A minibinder for a Paenibacillus YorD domain protein

The starting design was a 72-residue minibinder that lay against a strand and a helix of its target, a bacteriophage SP-beta YorD domain-containing protein from Paenibacillus. All structures and binding outcomes here were computed, not measured.

Target sequence: MSYFCAYDIRDGVGYVYATYHDTESLEGVDGVTVDVLPEPIDNGKDPVLKVNLTDARLYYDYEEPKTADPYTPKVIELEQRITNTELDLAMTQLALTETFEELQVTRQEAADSQLALTELYELMLAGQTGLEAEQTTKGGDEDNG

Starting binder: SHNETRRMRARLRSGEIVNVAIRRDYWGNTLVRIGGELIELSAKASKRRMMDAMRVYLTARSALEVLKVILQ

Folding the sequences together gives this model.
Amino acid sequence: MSYFCAYDIRDGVGYVYATYHDTESLEGVDGVTVDVLPEPIDNGKDPVLKVNLTDARLYYDYEEPKTADPYTPKVIELEQRITNTELDLAMTQLALTETFEELQVTRQEAADSQLALTELYELMLAGQTGLEAEQTTKGGDEDNG
Amino acid sequence: SHNETRRMRARLRSGEIVNVAIRRDYWGNTLVRIGGELIELSAKASKRRMMDAMRVYLTARSALEVLKVILQ
Repeated sequence: MSYFCAYDIRDGVGYVYATYHDTESLEGVDGVTVDVLPEPIDNGKDPVLKVNLTDARLYYDYEEPKTADPYTPKVIELEQRITNTELDLAMTQLALTETFEELQVTRQEAADSQLALTELYELMLAGQTGLEAEQTTKGGDEDNG
Repeated sequence: SHNETRRMRARLRSGEIVNVAIRRDYWGNTLVRIGGELIELSAKASKRRMMDAMRVYLTARSALEVLKVILQ
């Protein structure tokens, strides 16, 4: 099993923002691939997964947690709800992108249909004036592939 | 709410529907399971980076449509 750890570089240090399980690499994404992830130590501090850019090794650094106060649990809950909503939004945006591609195809089909309706309307007008509109056979049908 | 799992479904480009589960771990990281695959988003990552990481993965791997499912 491989783990792909994607990172940002800040101050010469790789900050891992995402770990993709059972993944060798992602095209266009800076990361390191390992077979075993390091485990953090529960020492009362916040573990931060980092990459030593010189040897491409993963390690944990530790940061002091924020000071607890009466609002901390509520703030954490609200931040989690915001993050969940933003993940939903990202997934929705990806689905919307695919829908836009389908919509563009549909708009082209509608434009073609509108052109066909316009041609039909013109033929109907020609027929109403007493002209024999044999032009019904002159539709520009699917010549383009 | 710390351990609340949020569930939804996604449609892959193949047409397959897979379950998506989102939860927090003990360290505050966000764990996103898509079918049998797991993505761990660092608790220290910016929101923009988390969203971009999900977007890159969903685009590169297989999931292109999210079917909204009422959370249990």

The binder's Leu38, Glu40 and Ser42, in and just beyond its fourth strand, made backbone hydrogen bonds with target His21, Thr19 and Tyr17. Its loop residues Tyr26 and Trp27 rested near target Pro40, Asp42 and Pro47. Other binder side chains lined the target helix between Thr83 and Leu94.

The first mutant had phenylalanine in place of Tyr57, which packed against target Tyr20 from the binder's first helix. The predicted consequence for complex formation was a gain, and this mutant became the current lead. Phe57 kept the contact, while binder Ile39 and Val56 gained packing against target Ala18 and Tyr20, respectively. Removing the hydroxyl may have let these nonpolar groups settle together.

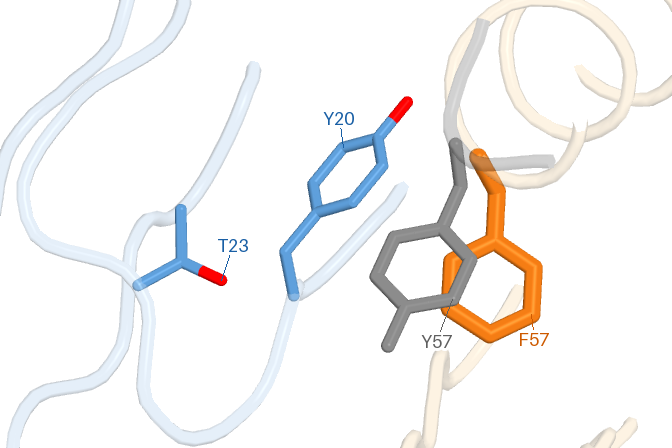
Phenylalanine (orange) in place of Tyr57 (gray), with target Tyr20 and Thr23 (blue). Here and below, any dashes link polar atoms that lie close in one sampled model; only those that persist from model to model count as bonds in the text.

Threonine in place of Glu40 altered the strand residue whose backbone paired with target Thr19. This was predicted neither to help nor to hurt binding, and like every neutral mutation it was not carried forward. Thr40 added a hydrogen bond to target His21 and kept the pairing, which probably mattered more than the side chain.

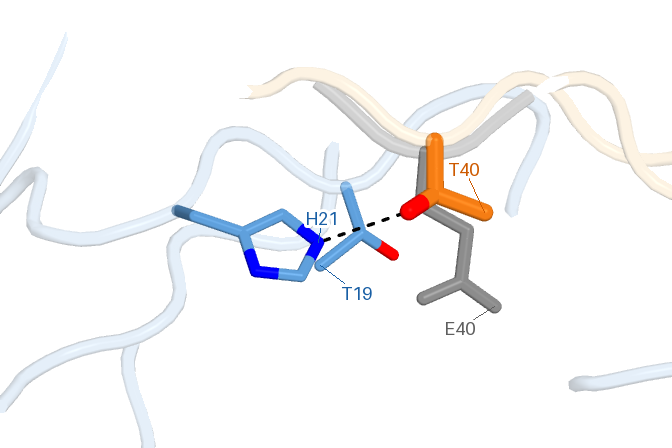
Threonine in place of Glu40, with target Thr19 and His21.

Arginine was tried in place of Val66, a second-helix residue that had initially touched target Met91 but had no regular partner in the current lead. Introducing it left the predicted affinity about the same. Arg66 found no lasting contact either, and binder Lys47 lost its packing against target Glu86.

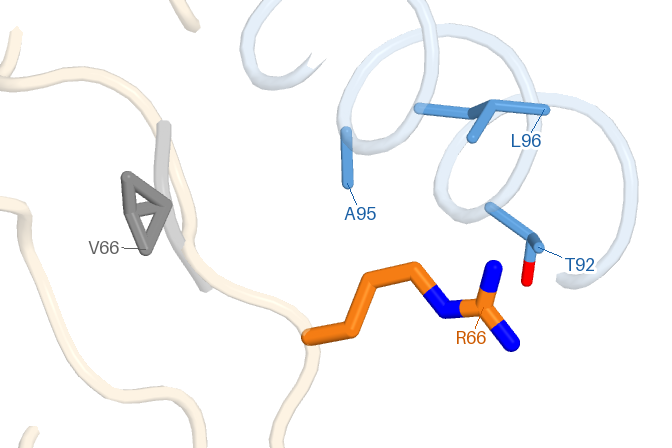
Arginine in place of Val66, with target Thr92, Ala95 and Leu96 and the old binder overlaid on the new pose.

Lysine in place of Arg6 changed a first-strand residue that touched target Asn84 and formed a salt bridge with target Asp88. The mutation was predicted to leave binding intact. Lys6 held neither contact, which suggested that both were dispensable.

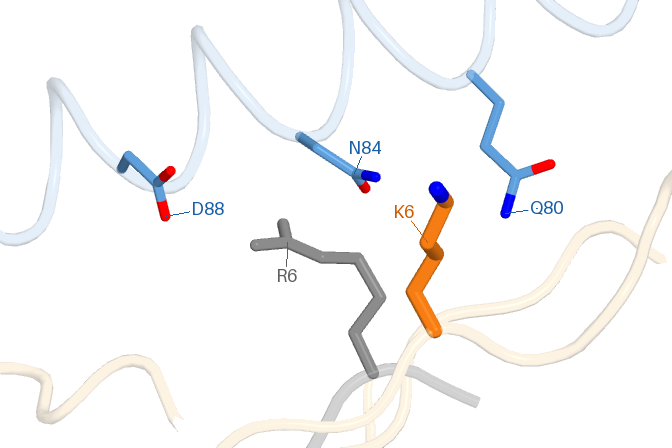
Lysine in place of Arg6, with target Gln80, Asn84 and Asp88.

On the same strand, serine was put in place of Arg11, the salt-bridge partner of target Glu102. As far as modelled binding went, this was neutral. Ser11 made no persistent contact. The bridge may have been worth little, as is common when water competes for the charges.

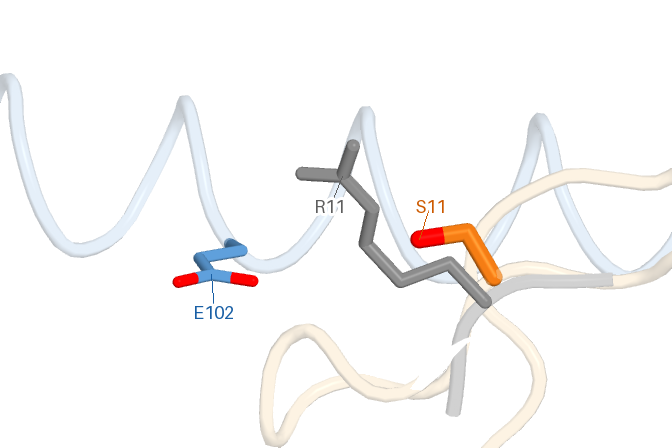
Serine in place of Arg11, with target Glu102.

Arginine in place of Lys47 lengthened a first-helix side chain that leaned on target Glu86. In the computed complex, the change was affinity-neutral. Arg47 kept the packing and added a salt bridge to that glutamate, perhaps offset by the cost of stripping water from both groups.

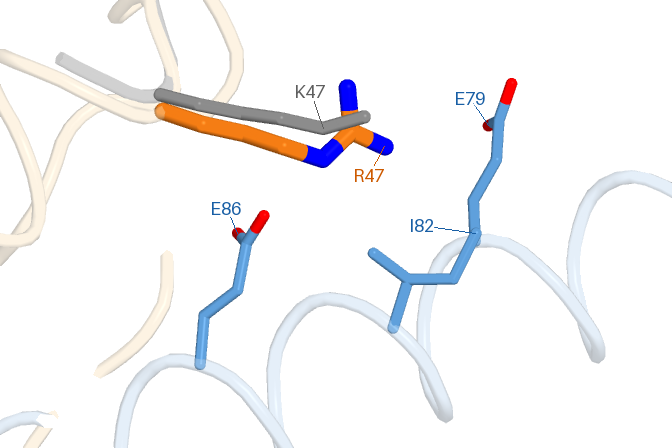
Arginine in place of Lys47, with target Glu79, Ile82 and Glu86.

Isoleucine in place of Leu67 altered a second-helix position with no stable hold on the target. It made no appreciable difference to predicted complex formation. Ile67 was likewise unengaged, the likely reason, although binder Arg24 picked up packing against target Thr83.

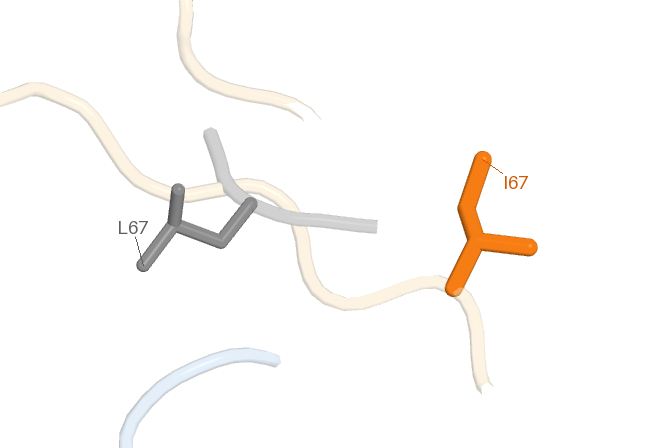
Isoleucine in place of Leu67, with the old binder overlaid on the new pose.

Near the start of that helix, proline was put in place of Ala60, which had no consistent target contact. The mutation was predicted to help binding, and this mutant, still carrying Phe57, became the current lead. Pro60 packed against target Leu94, and the binder shifted. Its Arg6 lost the salt bridge to target Asp88, and its Arg24 and Ile39 came away from target Gln80 and Ala18. Proline restricts the backbone and often suits the beginning of a helix, so the gain may have come from rigidity, the new nonpolar contact or the altered seating.

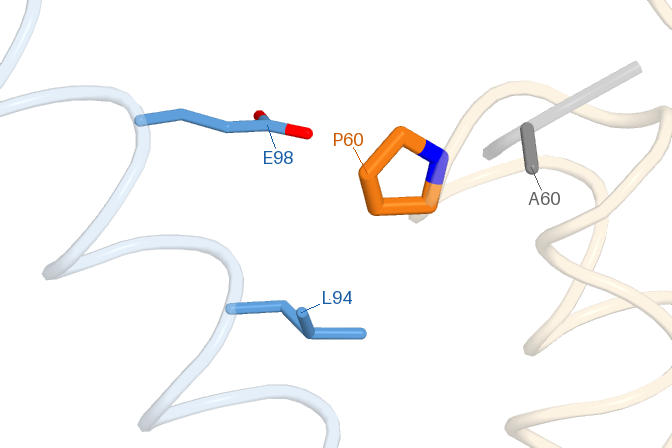
Proline in place of Ala60, with target Leu94 and Glu98 and the old binder overlaid on the new pose.

Valine in place of Ala45 enlarged a loop residue resting on target Tyr17. Introducing it left the computed affinity essentially unchanged. Val45 met the same ring, while binder Lys44 lost contact with target Val48. Alanine's methyl group apparently sufficed.

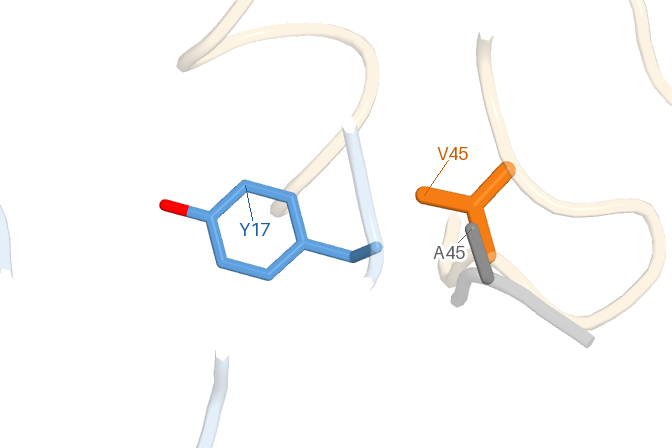
Valine in place of Ala45, with target Tyr17.

Threonine in place of Arg49 shortened a first-helix residue that lay against target Asp8 and Tyr17 and formed a salt bridge with the aspartate. Binding was predicted to remain intact. Thr49 kept only the tyrosine contact, but binder Arg48 took over the bridge and binder Ala53 gained a backbone hydrogen bond to target Tyr20. These neighbors may have compensated.

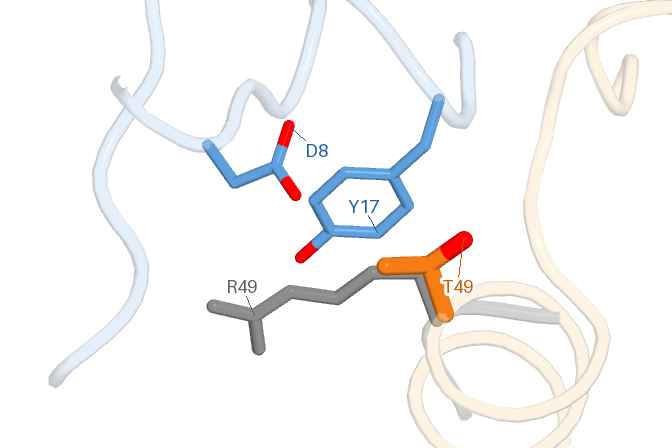
Threonine in place of Arg49, with target Asp8 and Tyr17.

Valine in place of Glu40 put a nonpolar side chain on the residue paired with target Thr19. For predicted binding, this was neutral. Val40 preserved the backbone bond and packed against target His21. Valine, like threonine, suits strands, which may explain why both were tolerated.

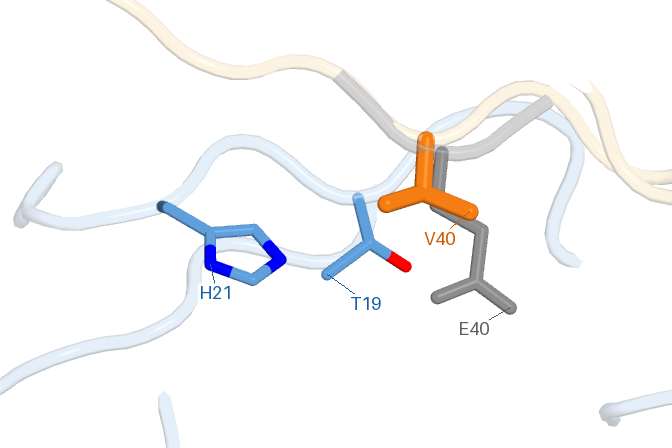
Valine in place of Glu40, with target Thr19 and His21.

Lysine in place of Arg49 retained the positive charge beside target Asp8 and Tyr17. The variant was modelled as affinity-neutral. Lys49 touched both residues without the salt bridge, while binder Ala53 gained packing against target Tyr17 and a backbone hydrogen bond to target Tyr20. Again, the bridge from this position appeared replaceable.

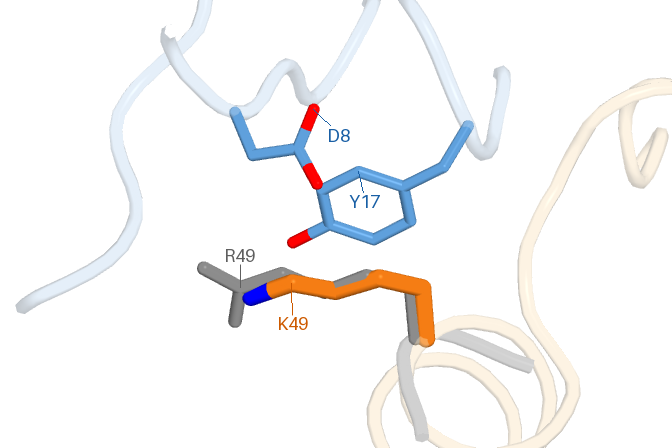
Lysine in place of Arg49, with target Asp8 and Tyr17.

Arginine in place of Trp27 changed a loop residue that lay against target Pro40 and Pro47. The predicted consequence for complex formation was a loss, and the current lead kept its tryptophan. Arg27 only grazed those prolines and target Tyr60, and binder Tyr26 lost its hydrogen bond and packing with target Asp42. Aromatic faces fit well against proline rings, and a flexible, charged chain probably could not anchor the loop in the same way.

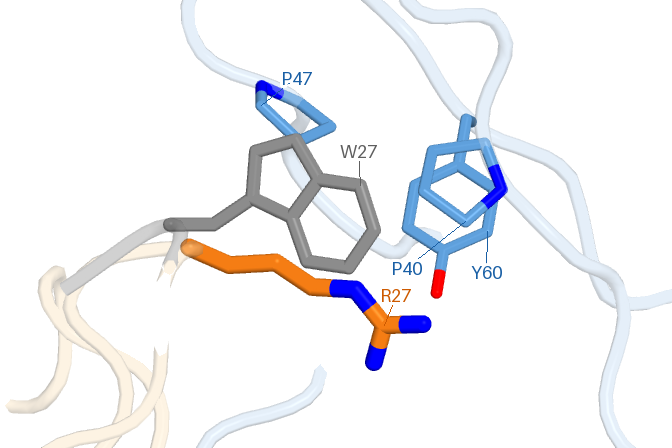
Arginine in place of Trp27, with target Pro40, Pro47 and Tyr60.

In the first helix, valine was put in place of Ala53, which only brushed target Ala18 and Tyr20. This neither helped nor hurt modelled binding. Val53 packed against both residues and target Tyr17, but binder Val56 lost its contact with target Tyr20, so the mutation may simply have redistributed the packing.

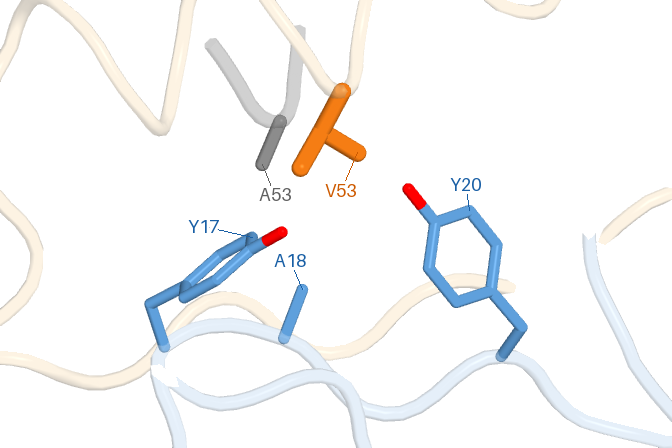
Valine in place of Ala53, with target Tyr17, Ala18 and Tyr20.

Threonine in place of Glu40, the backbone partner of target Thr19, was tried again, now with Pro60 in the binder. Introducing it left the expected affinity about where it was. Thr40 once more kept the pairing and hydrogen-bonded to target His21, supporting the view that this position worked mainly through its backbone.

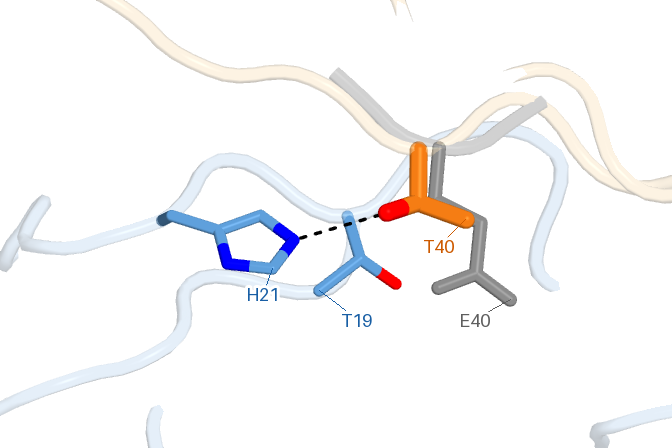
Threonine in place of Glu40, with target Thr19 and His21.

Proline in place of Ala43 altered a loop residue lacking any sustained target contact. The mutation was predicted to leave binding much as it was. Pro43 also found no partner. Binder Leu41 gained packing against target Ala18 while binder Lys44 lost it against target Val48, possibly an even trade.

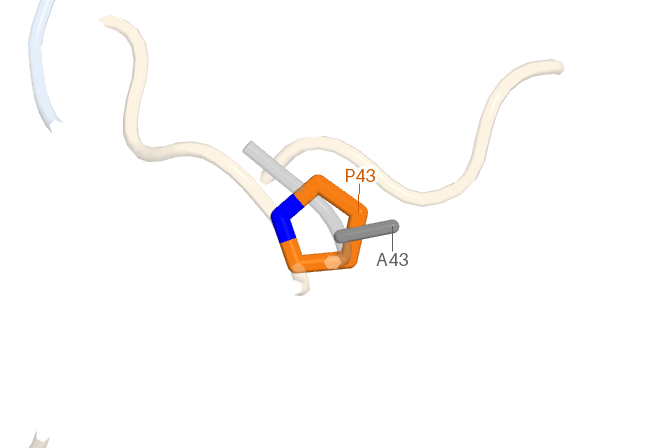
Proline in place of Ala43 in the binder.

The best design overall carried phenylalanine in place of Tyr57 and proline in place of Ala60. It was predicted to bind far better than the starting design, and its interface was modelled with confidence.

Final binder: SHNETRRMRARLRSGEIVNVAIRRDYWGNTLVRIGGELIELSAKASKRRMMDAMRVFLTPRSALEVLKVILQ

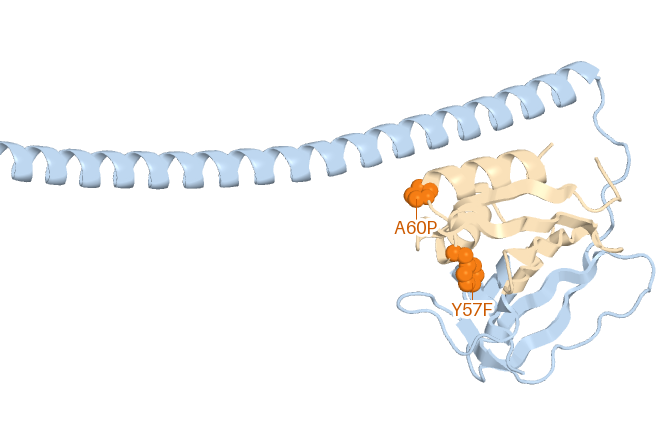
The final complex, with the target pale blue, the binder pale orange and the side chains that differ from the start as orange spheres.

Against this target, the predictions favored a binder that paired its backbone with target Tyr17, Thr19 and His21 through positions 42, 40 and 38. Beside that strand, they preferred phenylalanine to tyrosine at binder position 57, against target Tyr20. At the target helix, they preferred proline at binder position 60, against target Leu94. In that arrangement, binder Leu64 covered target Ala90, Met91 and Leu94, and binder Arg61 formed a salt bridge with target Glu98, although neither binder position was mutated.

The predictions also favored keeping tryptophan at binder position 27, against the target's prolines, where arginine was the substitution to avoid. Binder positions 40, 45, 49 and 53 accepted every alternative tried. Adding or removing a single salt bridge made little predicted difference, so the fit of ring-shaped side chains at positions 27, 57 and 60 appeared to matter more than extra charge pairs.